# Tuning a minibinder against a Halobacteriales protein, swap by swap

The target was a carboxypeptidase regulatory-like domain-containing protein from Halobacteriales.

Target sequence: MRRDNFTVTVELPDAEPNPPTLVVAYTGPTATLTAQLTGEDGDPYPATEIDAAFRLQDSLEAADPTGVFSLTHRVTGEYLLEVNVPAETVLDLVGTARDADGDAGSYRVRIEREDDPLEHEMDALFVYDSQGDLLRQHSLIPSGVEL

Starting minibinder, 69 residues: NYSEEDIEKAREIQKEAKEFIAKNPSEEEIRKFLKYARKKLKKVKNPELARFVQRRIIHQAWWYLREQQ

Predicted complex (target, then binder):
């Protein structure tokens, strides 16, 4: 889906009971968004089938660097949505998630739509530089994976 | 830790993905490659390694297509 119809904010908790939340608000036709996030069975994709990534379009050393946040279907690999996001928003999300106890490095993605919002608890966010290389120091990657 | 066999299979499919992407594949070709990669990654016994590699392949495959739009 096109970047122009999405806006993104981050909700950072004042206290540790909640993980940080990336809020994705859609301003385009709601039926289009609902169809994109719904499987062949007519149900919204569960969190276990959603994967998130962020790719920089600028160097982190640039003034106000930006990039693209995207969701893909974890099994089929279908591209679900993308949104332009300031790098600072993603880095703040990742940093906050890493500082939290419990599920080291978890966060939520809330997709606001005309119907009830979809909310997914996520444990990974792969951050890539503008050349497509993984930036492990800025990513949330499940522990024990080395490649 | 991962077995040497699993690491070798994971690196092989990552190399295939890099070569595939370098050919500027179409959206349909990407979908077909992702199906192929998913089947090949079933041979990786450690599920966390397989999932990690699959995620990276998916992210990289769409990268070049979206940058052209």
């Amino acid at each position: 889906m096109r970047r122009d119809n999405f806006t993104v904010t981050v909700e950072l908790p004042d206290a540790e009971p909640n993980p940080p939340t990336l809020v994705v608000a859609y301003t385009g036709p709601t039926a289009t968004l609902t169809a994109q996030l719904t499987g062949e069975d007519g149900d919204p994709y569960p969190a276990t089938e959603i994967d998130a990534a962020f790719r920089l379009q600028d160097s982190l050393e640039a003034a106000d660097p930006t990039g693209v946040f995207s969701l893909t279907h974890r099994v089929t690999g279908e591209y679900l949505l993308e949104v332009n996001v300031p790098a600072e928003t993603v880095l703040d999300l990742v940093g906050t998630a890493r500082d939290a106890d419990g599920d080291a490095g978890s966060y939520r993605v809330r997709i606001e739509r005309e119907d009830d919002p979809l909310e997914h608890e996520m444990d990974a966010l792969f951050v890539y530089d503008s050349q497509g290389d993984l930036l492990r120091q800025h990513s949330l990657i499940p522990s024990g994976v080395e490649l | 830790n991962y077995s040497e066999e699993d690491i070798e299979k994971a690196r092989e499919i990552q190399k295939e993905a890099k070569e595939f992407i370098a050919k500027n594949p179409s959206e349909e070709e990407i979908r077909k490659f992702l199906k192929y990669a998913r089947k090949k990654l079933k041979k990786v016994k450690n599920p966390e390694l397989a999932r990690f590699v699959q995620r990276r392949i998916i992210h990289q495959a769409w990268w070049y297509l979206r940058e052209q739009q």

Every structure and outcome here is a computer prediction, and none has been tested at the bench.

The site combined a patch of strands, carrying target D51, R55, F126 and Y128, with neighboring loops. One loop ran from target R74 to Y79, while the end of the chain offered the hydrophobic L134, I141, V145 and L147. The starting binder laid the third of its three helices across this surface, with additional contacts from helices 1 and 2 and its N-terminal loop.

Each step made one or more swaps in the parent sequence, meaning the best binder found up to that point.

## 1. L34I, K45E and R51P

Binder L34, in helix 2, rested against target G77, and K45, in a loop, had no lasting contact. Binder R51, in helix 3, lay against the similarly charged target R74.

Predicted affinity was about the same, so the parent sequence stayed. I34 still met target G77, E45 and P51 made no steady contact, and binder W63 gained contacts including a hydrogen bond to target S70. Removing the pairing of positive charges brought no net benefit in this combination.

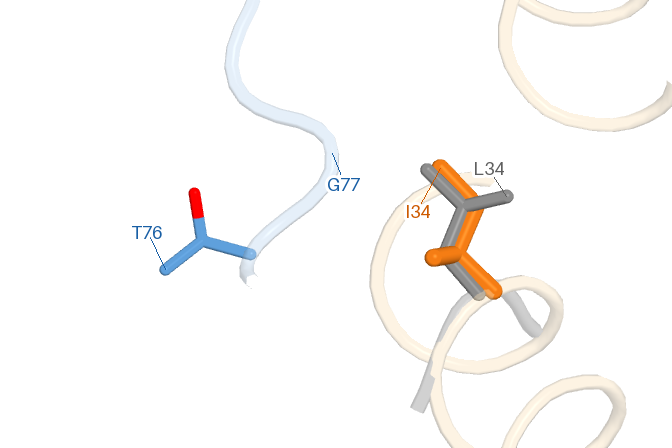
The L34I swap, with the old side chain in gray, the new one in orange, and target T76 and G77 in blue. Only one of the repeated predictions is pictured each time, with dashes for its possible hydrogen bonds; the description keeps to bonds found in a majority of the models.

## 2. Y2P, R56M and W62M

Near the binder's N-terminus, Y2 hydrogen-bonded to the backbone of target G144 and V145. In helix 3, R56 leaned on target F126, while W62 hydrogen-bonded to the backbone of target G77 and lay against Y79.

The modelled interaction got stronger, and all three swaps entered the parent sequence. M56 contacted target L134 as well as F126, M62 sat against target G77 and E78, and P2 only grazed the target. Binder L34, R38 and I58 lost some packing. Methionine plausibly suited the greasy F126 and L134 surface better than a charged arginine, but no swap was tested alone, so none can claim the credit.

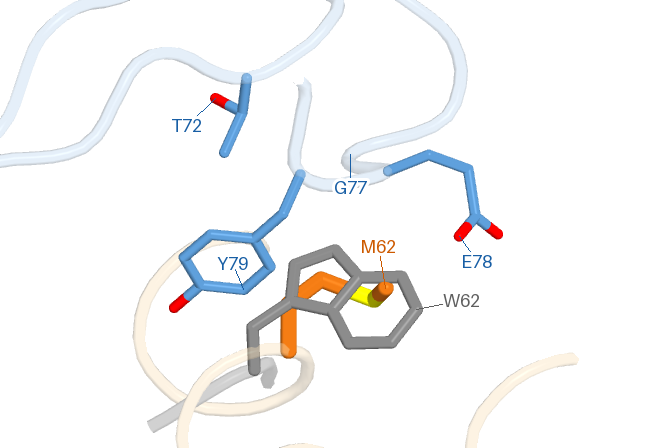
W62M beside target T72, G77, E78 and Y79.

## 3. I7Y, H59L and W63A

I7, in helix 1, brushed target E146 and L147. In helix 3, H59 hydrogen-bonded to target R55 and touched Y128, and W63 covered target R55 and V68.

The result was a large predicted loss, and the swaps were dropped. The binder could no longer be placed reliably on the target. Losing a polar partner and a broad aromatic surface over the strands is a reasonable explanation, though I7Y may also have contributed.

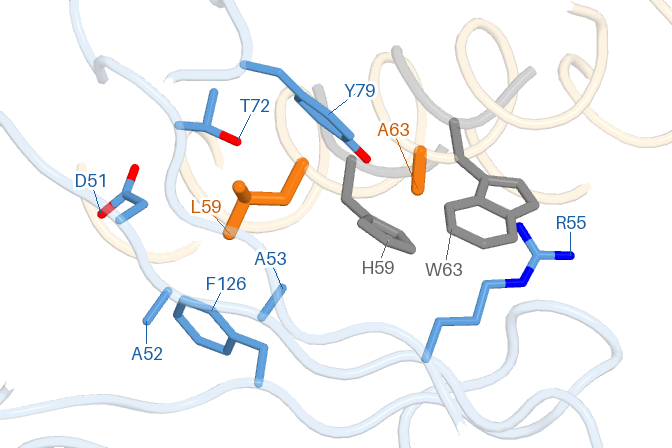
H59L and W63A among target residues including D51, A53, R55 and F126.

## 4. V53T

Binder V53, in helix 3, made only glancing contact with target L147. Threonine has nearly the same shape, with a hydroxyl replacing one methyl group.

This variant ranked far lower and was set aside. T53 still skimmed L147, but binder F52 left that residue and picked up target A124 and P142, while binder Q60 reached target Y128. The hydroxyl may have disturbed hydrophobic packing in this particular sequence, although the contacts do not explain so large a drop.

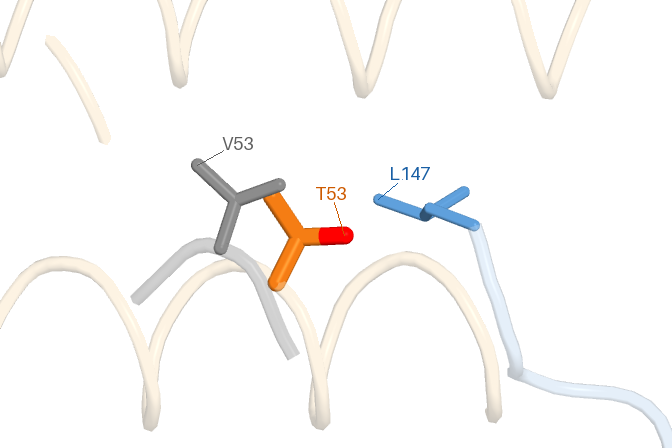
V53T next to target L147.

## 5. E67Q

Near the end of helix 3, E67 formed a salt bridge with target R3. Glutamine offered similar size without the charge.

The predicted effect was neutral, and E67 was retained. Q67 had no stable contact, suggesting that the bridge contributed little, as is common for charge pairs at the rim of an interface.

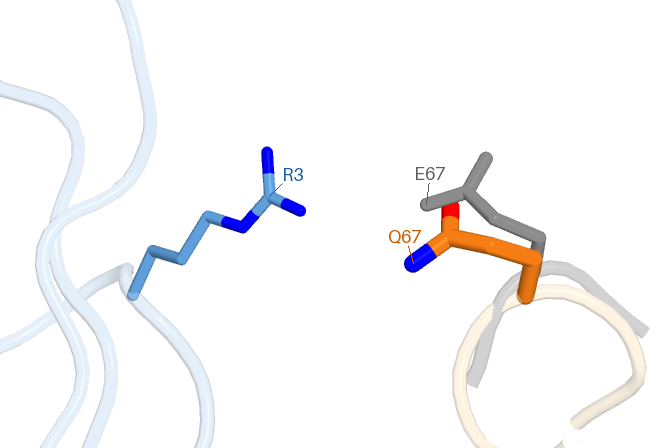
E67Q and target R3.

## 6. I58E

I58, midway along helix 3, lightly touched target R74 and G77. The swap replaced its branched hydrocarbon with an acid.

Predicted affinity was much lower, and the parent sequence stood. No dependable binding arrangement emerged. Despite the nearby arginine, glutamate may have been too costly to pull away from water at this position.

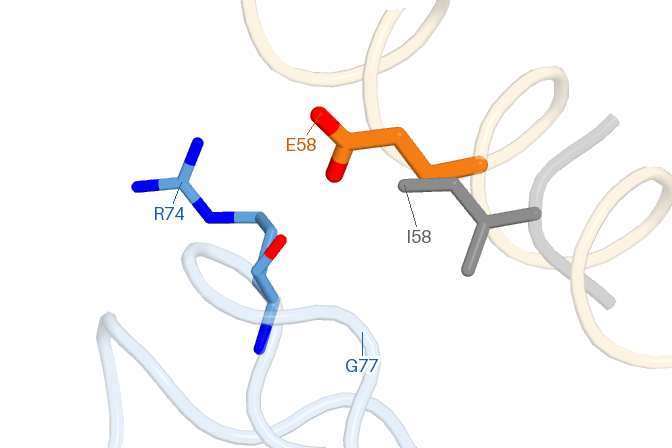
I58E with target R74 and G77.

## 7. Q60N

Q60, also in helix 3, lay against target G132 and hydrogen-bonded to its backbone. Asparagine carries the same amide on a side chain one carbon shorter.

The modelled interaction got much stronger, and N60 joined the parent sequence. It preserved the G132 contacts and added a hydrogen bond to target R55, while binder F52 gained contact with target P142. The shorter side chain probably held its amide where it could link a target loop and strand at once.

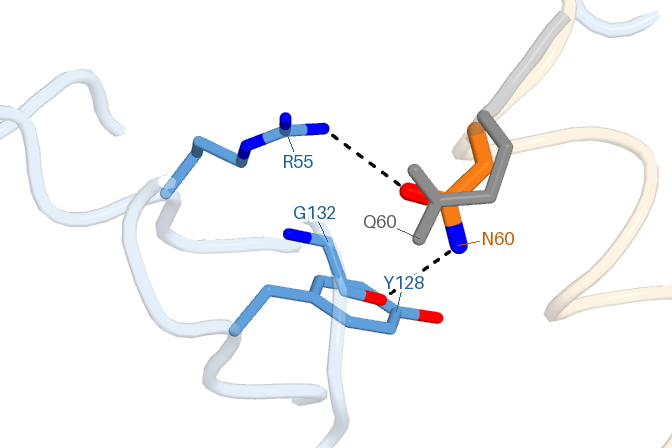
Q60N with target R55, Y128 and G132.

## 8. N1S, I57V and I58M

Neither N1, at the binder's tip, nor I57, in helix 3, had a lasting target contact. I58 skimmed the target loop from R74 to G77.

The design ranked about level with the parent sequence and was not adopted. S1 and V57 stayed off the target, while M58 settled against target T76 and G77, and nearby contacts were both gained and lost. Set beside I58E, this suggested that position 58 accepted another hydrophobic shape more readily than a negative charge.

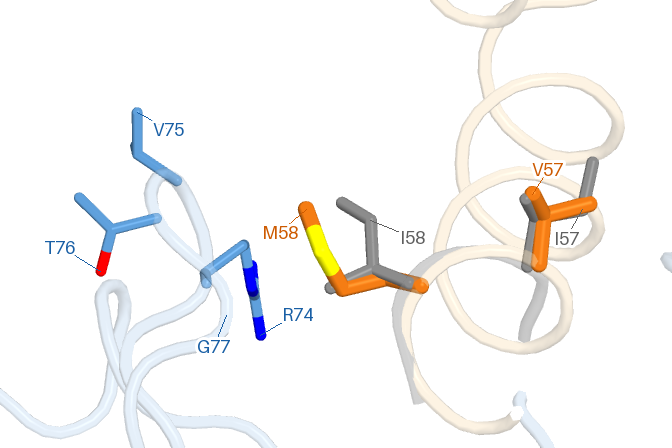
I58M and I57V near target R74, V75, T76 and G77.

## 9. Q14L

Q14, a polar residue in helix 1, sat just within reach of target L147.

Predicted affinity hardly moved, so glutamine stayed. L14 touched L147 just as faintly, and binder R66 lost its packing against target R2. The position was probably too distant for a greasier side chain to pay off.

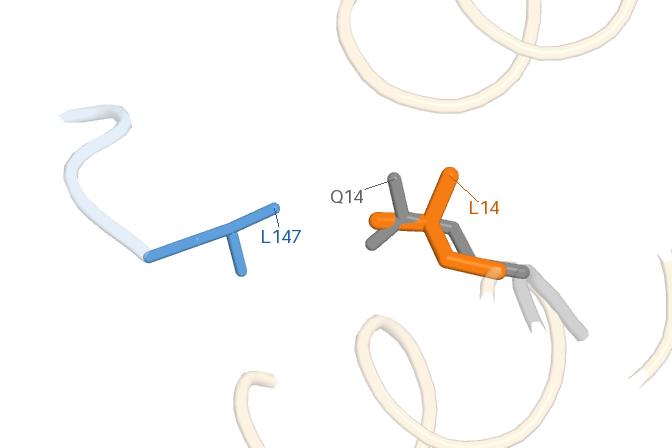
Q14L alongside target L147.

## 10. Q14L, F52V and E67Q

This step combined two earlier swaps with one at F52, the helix 3 residue nestled among target F126, I141, P142, V145 and L147. Binder Q14 grazed target L147, and binder E67 paired with target R3.

There was no clear predicted gain or loss, and the parent sequence was kept. Of the ring's partners, V52 retained only F126, while L14 and Q67 made marginal contacts. Binder E48 reached target S143, and binder R55 and H59 found new hydrogen bonds. These adjustments may have offset the missing ring.

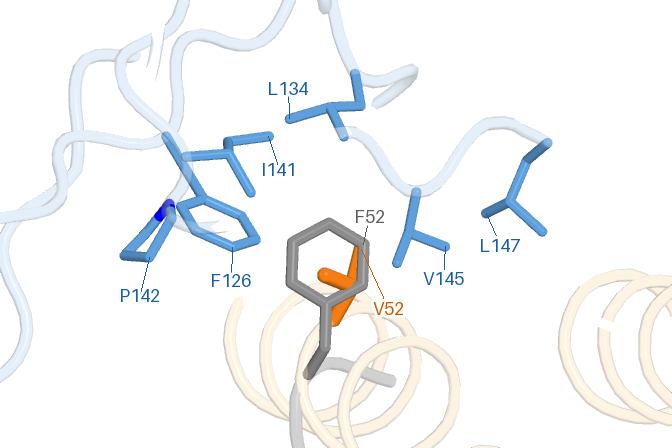
F52V amid target F126, L134, I141, P142, V145 and L147.

## 11. K40E

K40, in helix 2, had no persistent contact with the target, and the swap reversed its charge.

The modelled interaction was essentially unchanged, and the swap was not carried forward. E40 found no partner either, presumably leaving its charge with little influence on the interface.

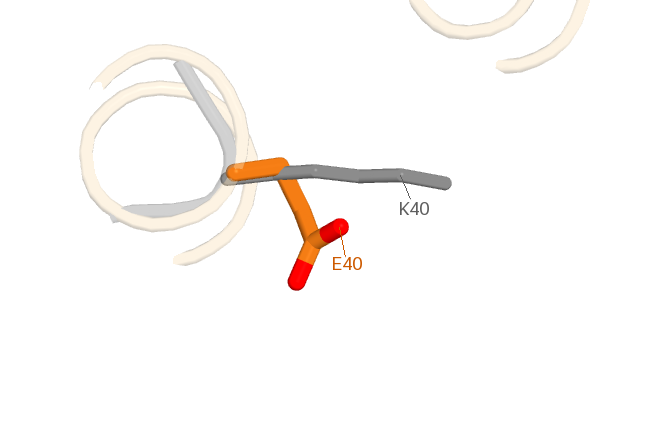
K40E, with no target residue close enough to be drawn.

## 12. I13M, F52V and E67Q

I13, in helix 1, made no regular target contact. Binder F52 again started in its hydrophobic cluster, and E67 in its salt bridge with target R3.

The ranking was about the same, leaving the parent sequence in place. M13 stayed off the target, Q67 just reached R3, and V52 held only F126. Binder E48 now met target V145, while binder M56 lost F126. As in step 10, a smaller hydrophobic residue seemed adequate at position 52 when its neighbors adjusted.

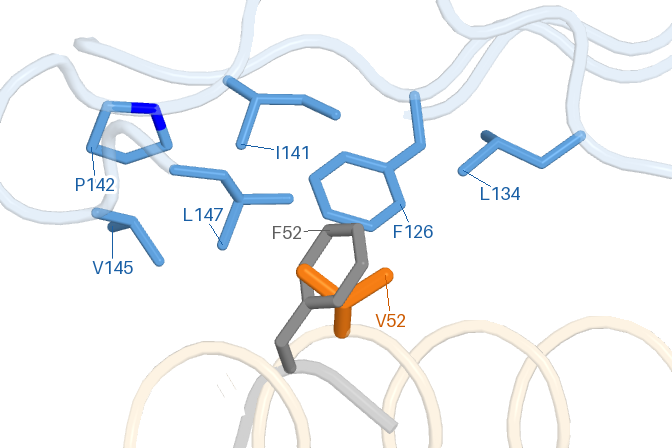
F52V facing target F126, L134, I141, P142, V145 and L147.

## 13. R38K

From helix 2, R38 hydrogen-bonded to the backbone of target V75. Lysine kept the positive charge on a slightly shorter side chain.

Predicted affinity held steady, and arginine remained. K38 made no lasting contact, so this peripheral hydrogen bond appeared dispensable.

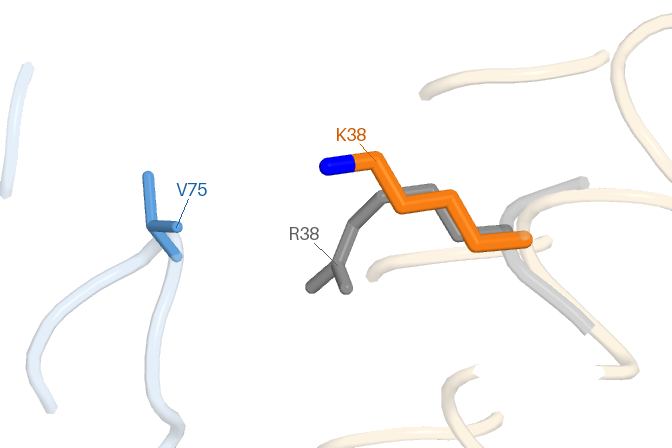
R38K near target V75.

## 14. P47K, V53T and H59Q

All three swaps fell in helix 3. P47 had no stable target contact, V53 brushed target L147, and H59 hydrogen-bonded to target D51 and Y128 while resting on F126.

Together they had a neutral predicted effect, and none was kept. Q59 preserved the hydrogen bonds and the F126 contact, suggesting that an amide could stand in for histidine. K47 stayed off the target, T53 still grazed L147, and binder I7 and M56 gained contacts with target E146 and L147, respectively.

The large penalty seen for V53T in step 4 did not recur. Either companion swap, or the N60 now present, might have compensated.

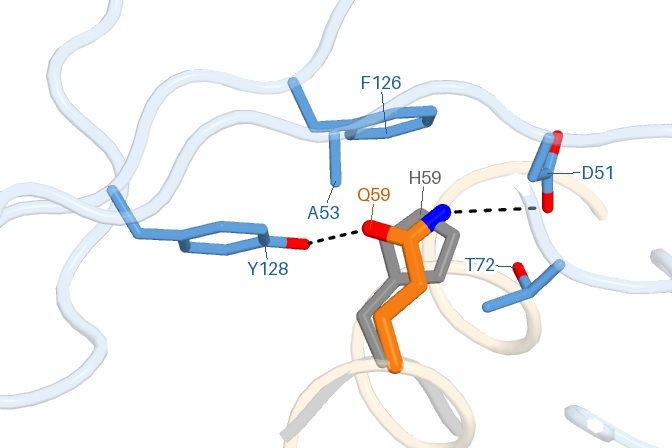
H59Q with target D51, A53, T72, F126 and Y128.

## 15. F52G

Binder F52 filled the space between target F126 and the I141 to L147 stretch. Glycine removed the side chain entirely.

The modelled interaction got weaker, and phenylalanine stayed. G52 made only a faint contact with target E146. Binder M56 lost target F126 and binder H59 lost its hydrogen bond to target D51, although binder P2, Q14 and V53 gained contacts with the target's tail. Unlike valine, glycine left nothing to cover F126, and its flexibility may also have loosened the helix.

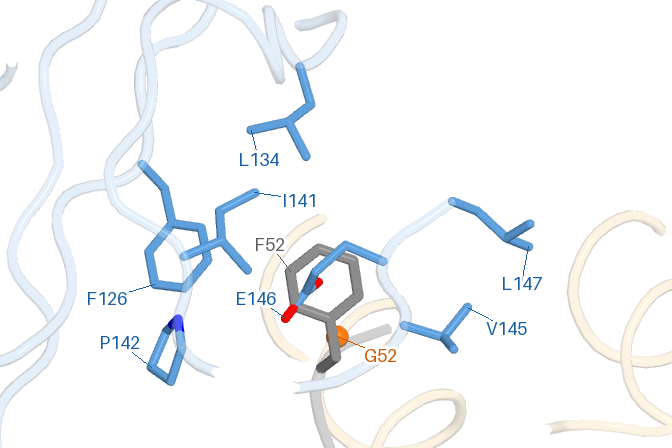
F52G among target residues including F126, I141, V145, E146 and L147.

## 16. R31E

R31, in helix 2, formed a salt bridge with target E78. The swap gave both residues a negative charge.

Predicted affinity was much as before, and the parent sequence was unchanged. E31 had no steady contact, and it could probably avoid repulsion by turning toward the solvent.

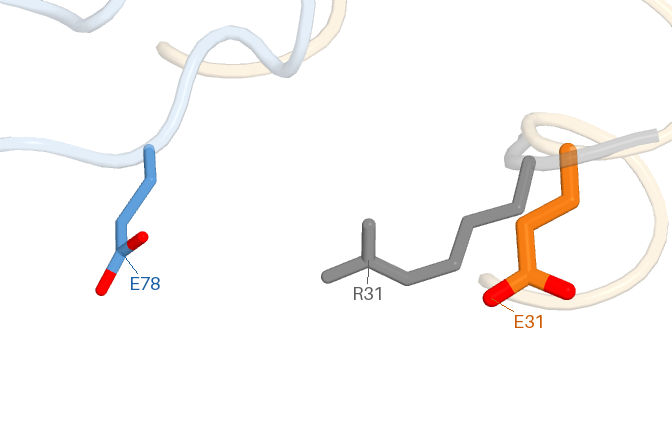
R31E and target E78.

## What this target wants from a binder

The best design came from step 7 and carried Y2P, R56M, W62M and Q60N. It ranked far higher than the start, with a confidently predicted interface.

Final sequence: NPSEEDIEKAREIQKEAKEFIAKNPSEEEIRKFLKYARKKLKKVKNPELARFVQRMIIHNAMWYLREQQ

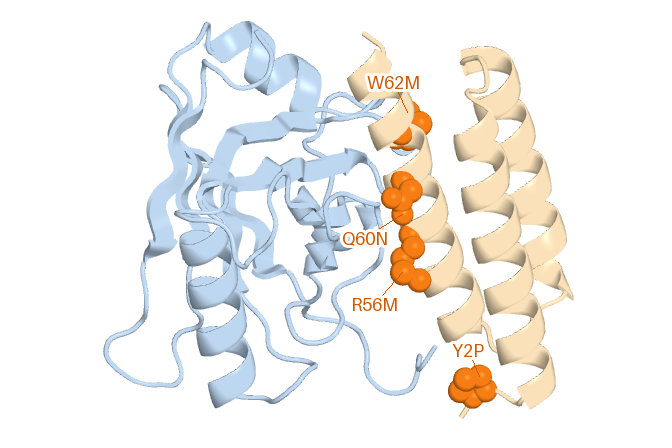
The final complex, with the target in pale blue, the binder in pale orange, and side chains that differ from the start as orange spheres.

The predictions favored an interface carried by helix 3, with hydrophobic side chains at binder positions 52 and 56 against target F126 and its greasy neighbors. Phenylalanine at 52 reached widely, though valine was tolerated alongside other swaps. Methionine at 56 arrived in a favorable trio with P2 and M62.

Farther along the helix, they favored well-placed polar groups. Binder R55 paired with target D51, and histidine or glutamine at 59 hydrogen-bonded to target D51 and Y128. Asparagine at 60, linking target R55 and G132, gave the only predicted gain traceable to a single swap. Beside it, binder W63 supplied a broad surface against target R55 and V68.

The predictions argued against glycine at 52 and glutamate at 58, where isoleucine or methionine served. They also disfavored the combination that removed H59 and W63, and threonine at 53 was risky depending on context. The outlying polar contacts of binder R31, R38 and E67 could each be given up with little predicted cost.